Scientist: The target is YdfG, a bacterial NADP-dependent 3-hydroxy acid dehydrogenase, and the binder is a 91-residue minibinder.

Target sequence: MTTGSKIVLITGASSGIGAATARQLAADGHHVVLGARRTDRLSALAQEIRAGGGQADHHELDATDLGGMRAFAEAAHAQHGRVDVLVNNAGVMPLSTLDRLRVGDWNRIIDVNLRGTLHGIAAVLPLMRARGTGHIVNVASTSAYRVDPTAAVYCATKFAVRALSEGLRQENTALRVTIVSRRERTGRPTHRAVLKGPSPPAASMNVTHPVTPT

Starting binder: MTELEKVKAFSRKVVEEKVPDALELTVDVSENEELKTITVVISLVYTPKGSTDPEDSDEVEDEIEFNAPALPIDPIDLLIVLGSFLNEINK

Here is the predicted structure of the unmutated complex.
């Protein structure tokens, strides 16, 4: 199941899923190019990866800045002669009920999660099409498949990311386009059990619970 | 070995290597042919970090779906999935 070493660009790489992704990909022999706003965290992560024998570069990056995103991809392309993979992982999730009318948060969620994803695509798609190969991974969540209280705008952006990912895939059959939707389950009855109905959407279920939580 | 069996074996190997204190590990892999997706469900029972009591256990289960309109499955997609899962264990 091993492929050759790839040049992998990761947005939102300084913490959480982005940092974990960077560590795992570097451990498998890939060259990770890390982009995030927190340069202190990025530098520490890049040093950790290099100390472990891996390959990493890092750049300050705001996913809402199209020019910055293009420069991020162009720098990697200039250095390595290619960009093999983009992981669109940057995201924010300020939660509130809609009646709180936190329009500033709504705008930020849309700017980072949706526009940030589109900016990543705009930055790499010309490079990948010119090579006739590429791999774009858009990180979503269960919020791309259902809506929960306090998370409506966040969920809306993840539904939109799922839709644009499908369009991107249809238009670019030489590229691999992947949506990664993570759903944490802890042995409790699922949301679907509460809803009662026909089989849940395939995106949510092949759950086996060999041990209940304690 | 089928493609789904390879995904299951790879996923199990990676998790077992990174979580030496695993008590139970289940990896289920399925394909939805209509939606052209692969679903990996990883259930893990493990000893919490810092615990010496074998009766202390914690459980995490993640479901990760990715579209795979064409096989073979790319290991990079799996590594992103597994890295995400491993990050949750280390919280």
């Amino acid at each position: 199941m091993t492929t050759g070493s790839k040049i992998v660009l990761i947005t939102g790489a300084s913490s959480g899923i982005g940092a974990a992704t960077a560590r795992q990909l570097a451990a498998d022999g890939h060259h990770v190019v890390l982009g995030a706003r927190r340069t202190d965290r990025l530098s520490a992560l890049a040093q950790e990866i290099r100390a472990g024998g891996g390959q990493a570069d890092h750049h300050e990056l705001d996913a809402t800045d199209l020019g910055g995103m293009r420069a991020f991809a162009e720098a990697a392309h200039a250095q390595h002669g290619r960009v093999d993979v983009l992981v669109n992982n940057a995201g924010v999730m300020p939660l509130s009920t809609l009646d709180r009318l936190r329009v500033g948060d709504w705008n930020r969620i849309i700017d980072v999660n949706l526009r940030g994803t589109l900016h990543g695509i705009a930055a790499v798609l010309p490079l990948m099409r010119a090579r006739g190969t590429g791999h774009i991974v858009n990180v979503a969540s269960t919020s791309a498949y259902r809506v929960d209280p306090t998370a409506a705008v966040y969920c809306a952006t993840k539904f939109a990311v799922r839709a644009l990912s499908e369009g991107l895939r249809q238009e670019n059959t030489a590229l691999r386009v992947t949506i990664v939707s993570r759903r944490e389950r802890t042995g409790r009855p699922t949301h679907r059990a509460v809803l009662k109905g026909p089989s849940p959407p395939a995106a949510s279920m092949n759950v086996t619970h060999p041990v209940t939580p304690t | 070995m089928t493609e789904l069996e390879k995904v299951k074996a790879f996923s199990r190997k990676v998790v077992e290597e990174k979580v030496p204190d695993a008590l139970e590990l289940t990896v289920d892999v399925s394909e939805n042919e209509e939606l052209k997706t692969i679903t990996v469900v990883i259930s893990l029972v493990y000893t919490p970090k810092g615990s010496t009591d074998p009766e202390d256990s914690d459980e995490v289960e993640d479901e990760i779906e990715f579209n795979a309109p064409a096989l073979p499955i790319d290991p990079i997609d799996l590594l992103i999935v597994l890295g995400s899962f491993l990050n949750e264990i280390n919280k």

Where does the binder sit?

Colleague: Its third strand pairs with the target's strand around S181, while its second helix lies against a largely hydrophobic surface including the target's I17, L25 and V137. All structures and effects on binding here are computed predictions, not measurements.

Scientist: What does the binder mutation pair D74->S + D77->S do?

Colleague: D74, in a loop, rests against the target's H135 and R176, and D77, in the second helix, hydrogen-bonds to target H135 and T178. The modelled interaction gets weaker. Both serines only graze the target, probably because they are too short, though their effects can't be separated here.

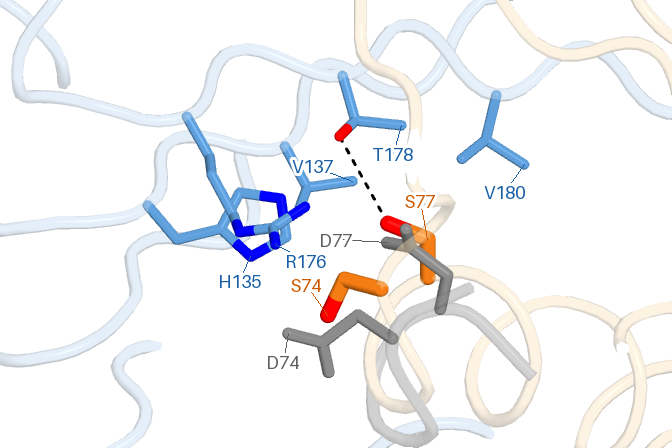
D74->S + D77->S, with old side chains gray, new ones orange and target residues, including H135, R176 and T178, blue. Throughout, dashed lines are the polar contacts of just the one model drawn; the description keeps to bonds found in a majority of the models.

Scientist: And N67->M?

Colleague: N67, in the third strand, hydrogen-bonds to the backbone of target V177 and I179. The mutation is predicted to be tolerated, without gain. Methionine lies against I179 and pairs with it through the backbone, which may offset the lost side-chain bonds.

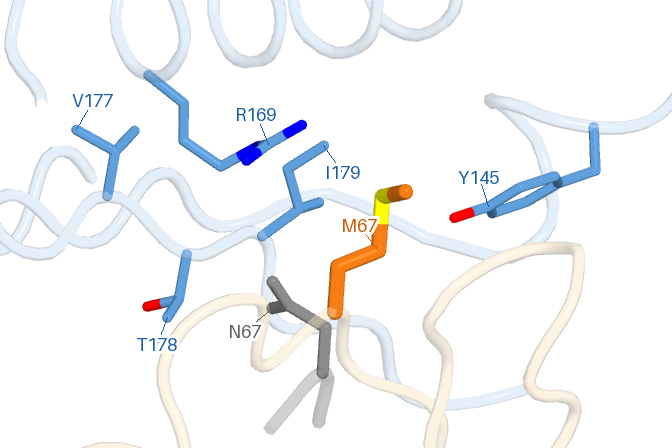
N67->M beside target V177, T178 and I179.

Scientist: What about P72->W?

Colleague: This loop proline's backbone hydrogen-bonds to target R176. Tryptophan is predicted to impair binding. That bond survives, but the one from binder A70 to R176 disappears, suggesting that the rigid proline helps shape the loop.

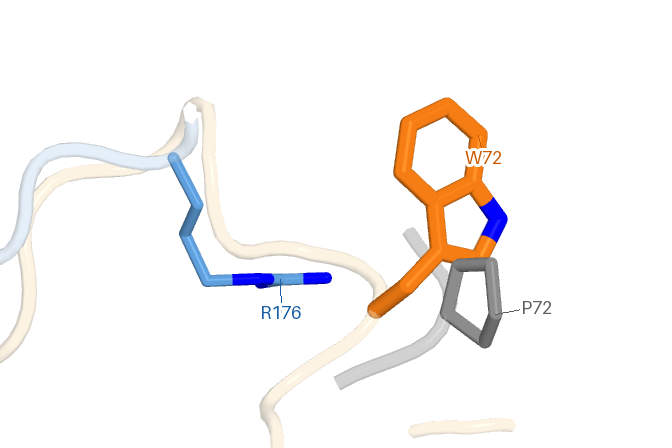
P72->W beside target R176.

Scientist: How does V41->Y fare?

Colleague: V41, in the second strand, has no lasting contact with the target. The modelled interaction stays about the same. Tyrosine finds no partner either, which probably explains why.

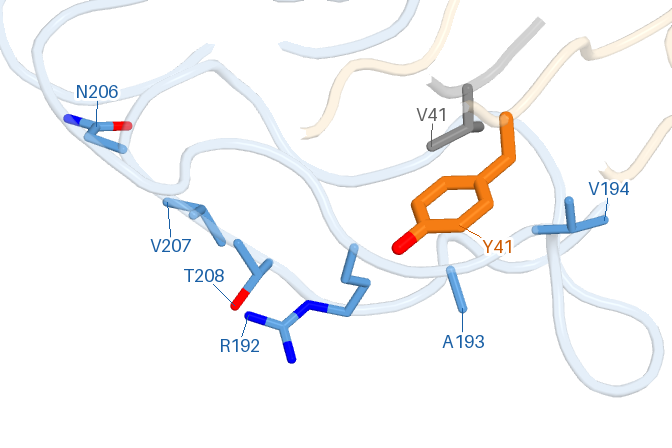
V41->Y with target R192, V194 and V207.

Scientist: And D77->S + G83->A?

Colleague: D77 bonds to target H135 and T178, while G83, further along the helix, skims target A20 and Q24. This candidate is computed to be unfavorable. Alanine settles against A20 and Q24, and serine keeps the hydrogen bonds here. However, it no longer nestles against T178, and binder D74 and I76 lose their packing with H135, so a looser fit may be responsible.

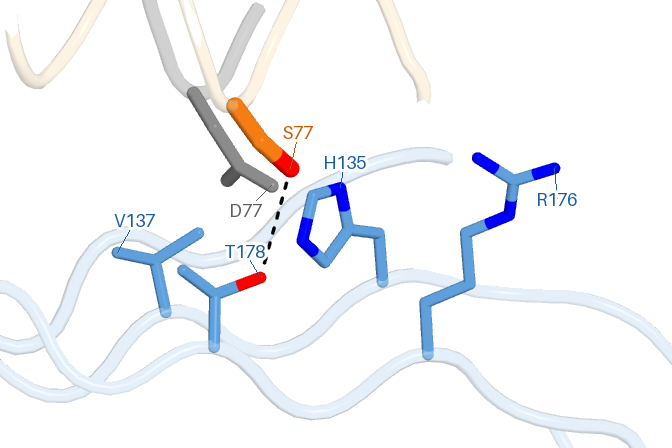
D77->S among target H135, V137, R176 and T178.

Scientist: What happens with N67->L + A70->D?

Colleague: N67 bonds to the target's strand, and the loop backbone at A70 to target R176. Predicted binding hardly changes. Leucine rests on target I179, while aspartate keeps the backbone bond and leans against R176, perhaps balancing the loss of asparagine's bonds.

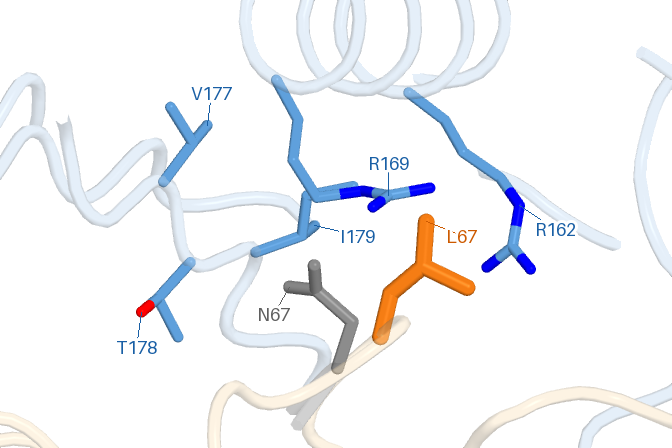
N67->L near target R169, V177 and I179.

Scientist: And with I64->L + A70->N?

Colleague: I64, in the third strand, brushes target V180 and S181, and A70 has its bond to R176. The pair is predicted to be tolerated, leaving the starting design as the running best. Leucine reaches target R182 while asparagine loses touch with the target, so gain and loss may cancel.

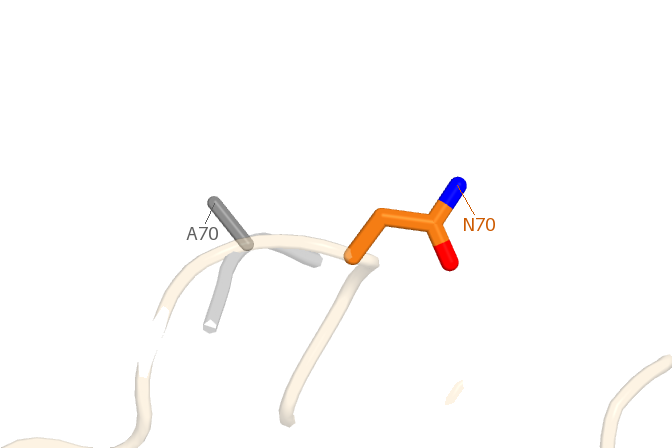
A70->N, with no target residue close enough to draw.

Scientist: What does S30->E + A68->D do?

Colleague: Neither S30, in the first strand, nor A68, in a loop, steadily touches the target. The modelled interaction gets much stronger, and this candidate becomes the running best. The new residues make no steady contact either, but the binder shifts. Its T37 and V41 meet target R169 and R183, and the strand pairing slides, joining binder E61 to target R183 and binder E65 to target I179. Added negative charge may suit this arginine-rich surface, but direct contacts don't explain the gain, and neither mutation can be credited alone.

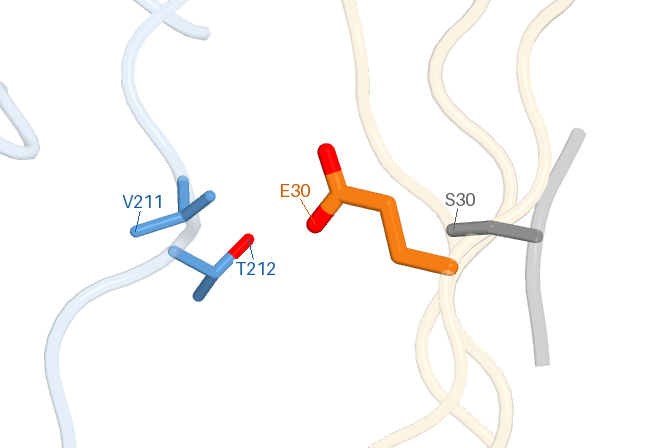
S30->E with target V211 and T212, the old binder laid onto the new pose.

Scientist: With those carried forward, what about I64->L alone?

Colleague: I64 now lightly touches target T178, I179 and V180. The mutation is predicted to be severely damaging. Leucine presses on V180, and the recently gained contacts of binder T37, V41 and E61 vanish. Since leucine is tolerated alongside A70->N in the earlier design, its shape may conflict specifically with the new pairing.

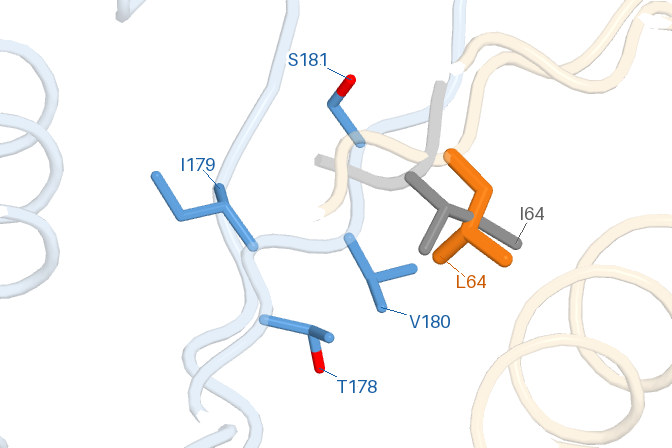
I64->L beside target T178, I179, V180 and S181.

Scientist: And D77->S by itself?

Colleague: D77 still bonds to target H135 and T178. Serine is predicted to impair binding. It scarcely reaches either partner. Every candidate carrying it fares worse, which suggests that aspartate's reach or charge secures this patch.

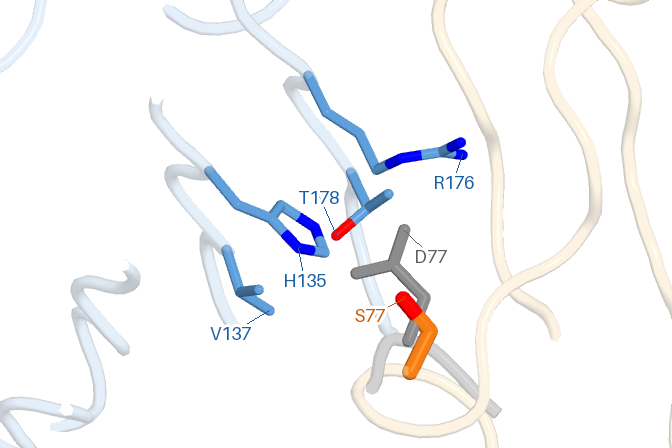
D77->S near target H135, R176 and T178.

Scientist: How about E65->K + F66->I?

Colleague: In the third strand, E65 forms a salt bridge with target R162 and backbone bonds with target R169 and I179, while F66 lies on target T178. The modelled interaction gets far weaker. Lysine pairs with target S181 instead, isoleucine makes only glancing contact, and the strand slips back toward its starting alignment. Repulsion between lysine and the arginines is plausible, though isoleucine may contribute.

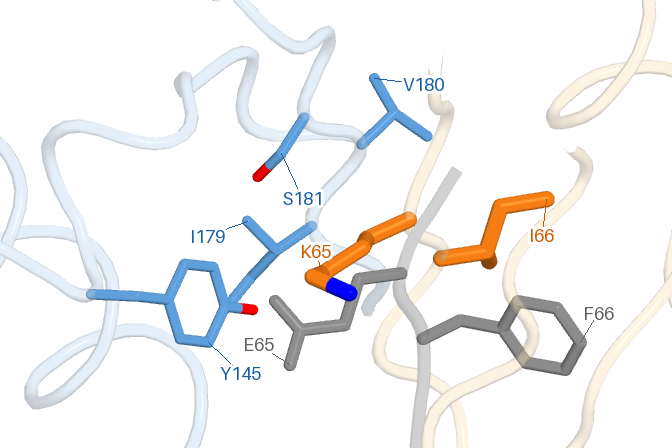
E65->K + F66->I with target Y145, I179, V180 and S181, the old binder laid onto the new pose.

Scientist: What comes of V45->A + E65->Q?

Colleague: V45, in the second strand, has no steady target partner, whereas E65 has its bridge to R162. This candidate is computed to be about neutral. Alanine stays out of contact, and glutamine loses the bridge but keeps the backbone pairing with target I179. The negative charge therefore seems dispensable.

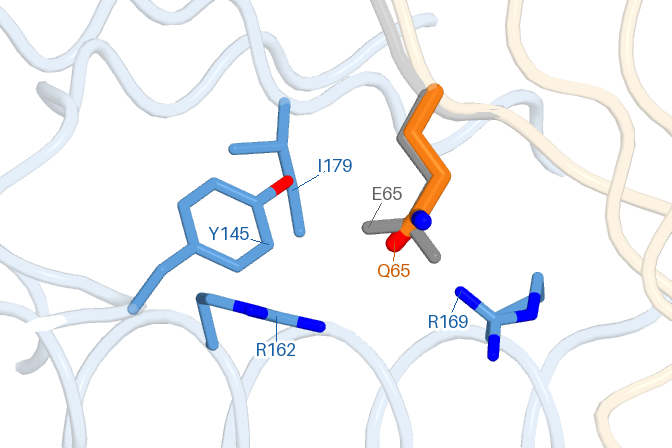
E65->Q among target Y145, R162, R169 and I179.

Scientist: And E65->V + F66->Q?

Colleague: E65 engages target R162, R169 and I179, and F66 covers target T178. The pair is predicted to be tolerated, and the running best stands. Valine keeps the I179 pairing, while glutamine rests on T178 and hydrogen-bonds to target R176. Binder N67 loses its bonds to the target's backbone, but the preserved pairing and new polar contacts may compensate.

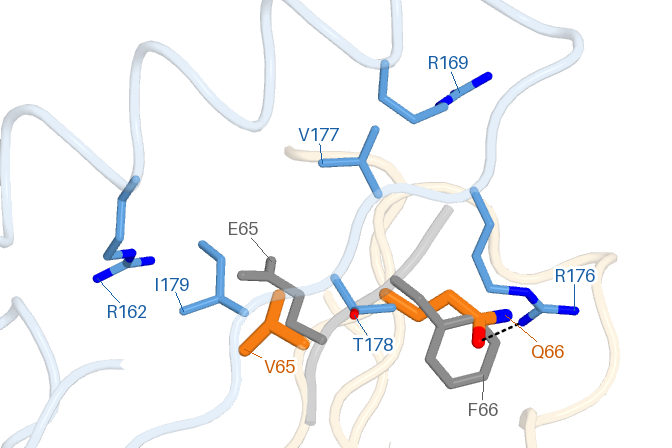
E65->V + F66->Q near target R176, T178 and I179.

Scientist: What about L86->D?

Colleague: L86, in the second helix, leans on target Q24. The mutation is predicted to improve binding and joins the running best. Aspartate only grazes target A20 and Q24, so its contacts don't explain the gain. The extra negative charge or the accompanying shift of the binder might help.

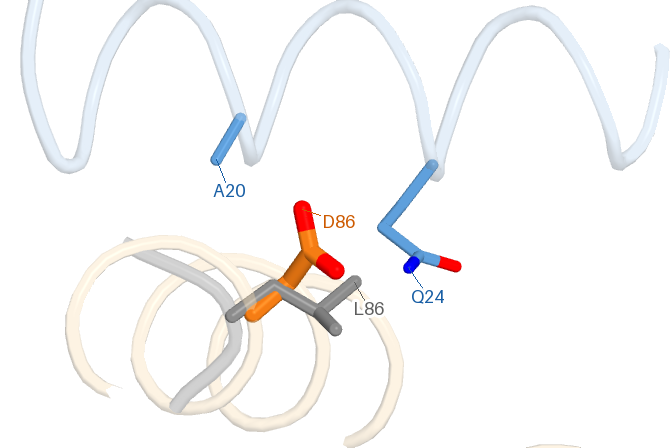
L86->D beside target A20 and Q24.

Scientist: And K8->Y?

Colleague: K8, in the first helix, makes no stable target contact. Tyrosine is computed to be unfavorable. It meets target M205 and binder L4 reaches target V207, but binder L82 leaves target Q24. The added contacts may draw the binder away from a better fit.

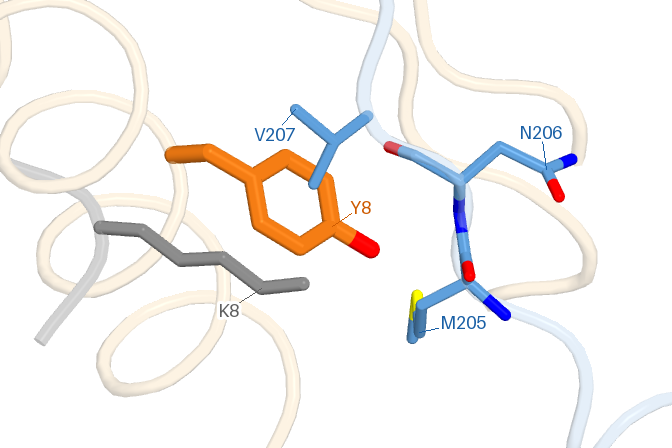
K8->Y near target M205, N206 and V207.

Scientist: Which design is best overall?

Colleague: The one carrying S30->E + A68->D + L86->D, whose modelled interaction is far stronger than the starting design's, with a confidently predicted interface.

Its sequence: MTELEKVKAFSRKVVEEKVPDALELTVDVEENEELKTITVVISLVYTPKGSTDPEDSDEVEDEIEFNDPALPIDPIDLLIVLGSFDNEINK

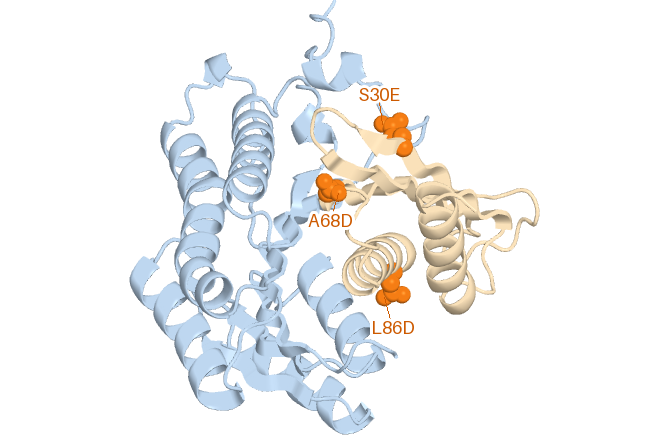
The final complex, with the target pale blue, the binder pale orange and side chains that differ from the start as orange spheres.

Scientist: So what does this target want from a binder?

Colleague: The predictions favor a strand whose backbone at binder positions 61, 63 and 65 pairs with target R183, S181 and I179. Acidic side chains complement the nearby arginines, with binder E61 and E63 bridging to target R183, and binder D62 and E88 to target R182. On the helix, hydrophobic I76, L79 and I80 cover the surface around target L25, V85 and V137, while D77 bonds to target H135 and T178.

They also favor keeping binder P72 and, in this alignment, I64, with acidic residues at 86 and jointly at 30 and 68. Position 65 accepts glutamine or valine in the combinations seen. They argue against serine at 77, tryptophan at 72, tyrosine at 8, and lysine at 65 together with isoleucine at 66. Preserving the strand alignment appears to matter more than adding contacts.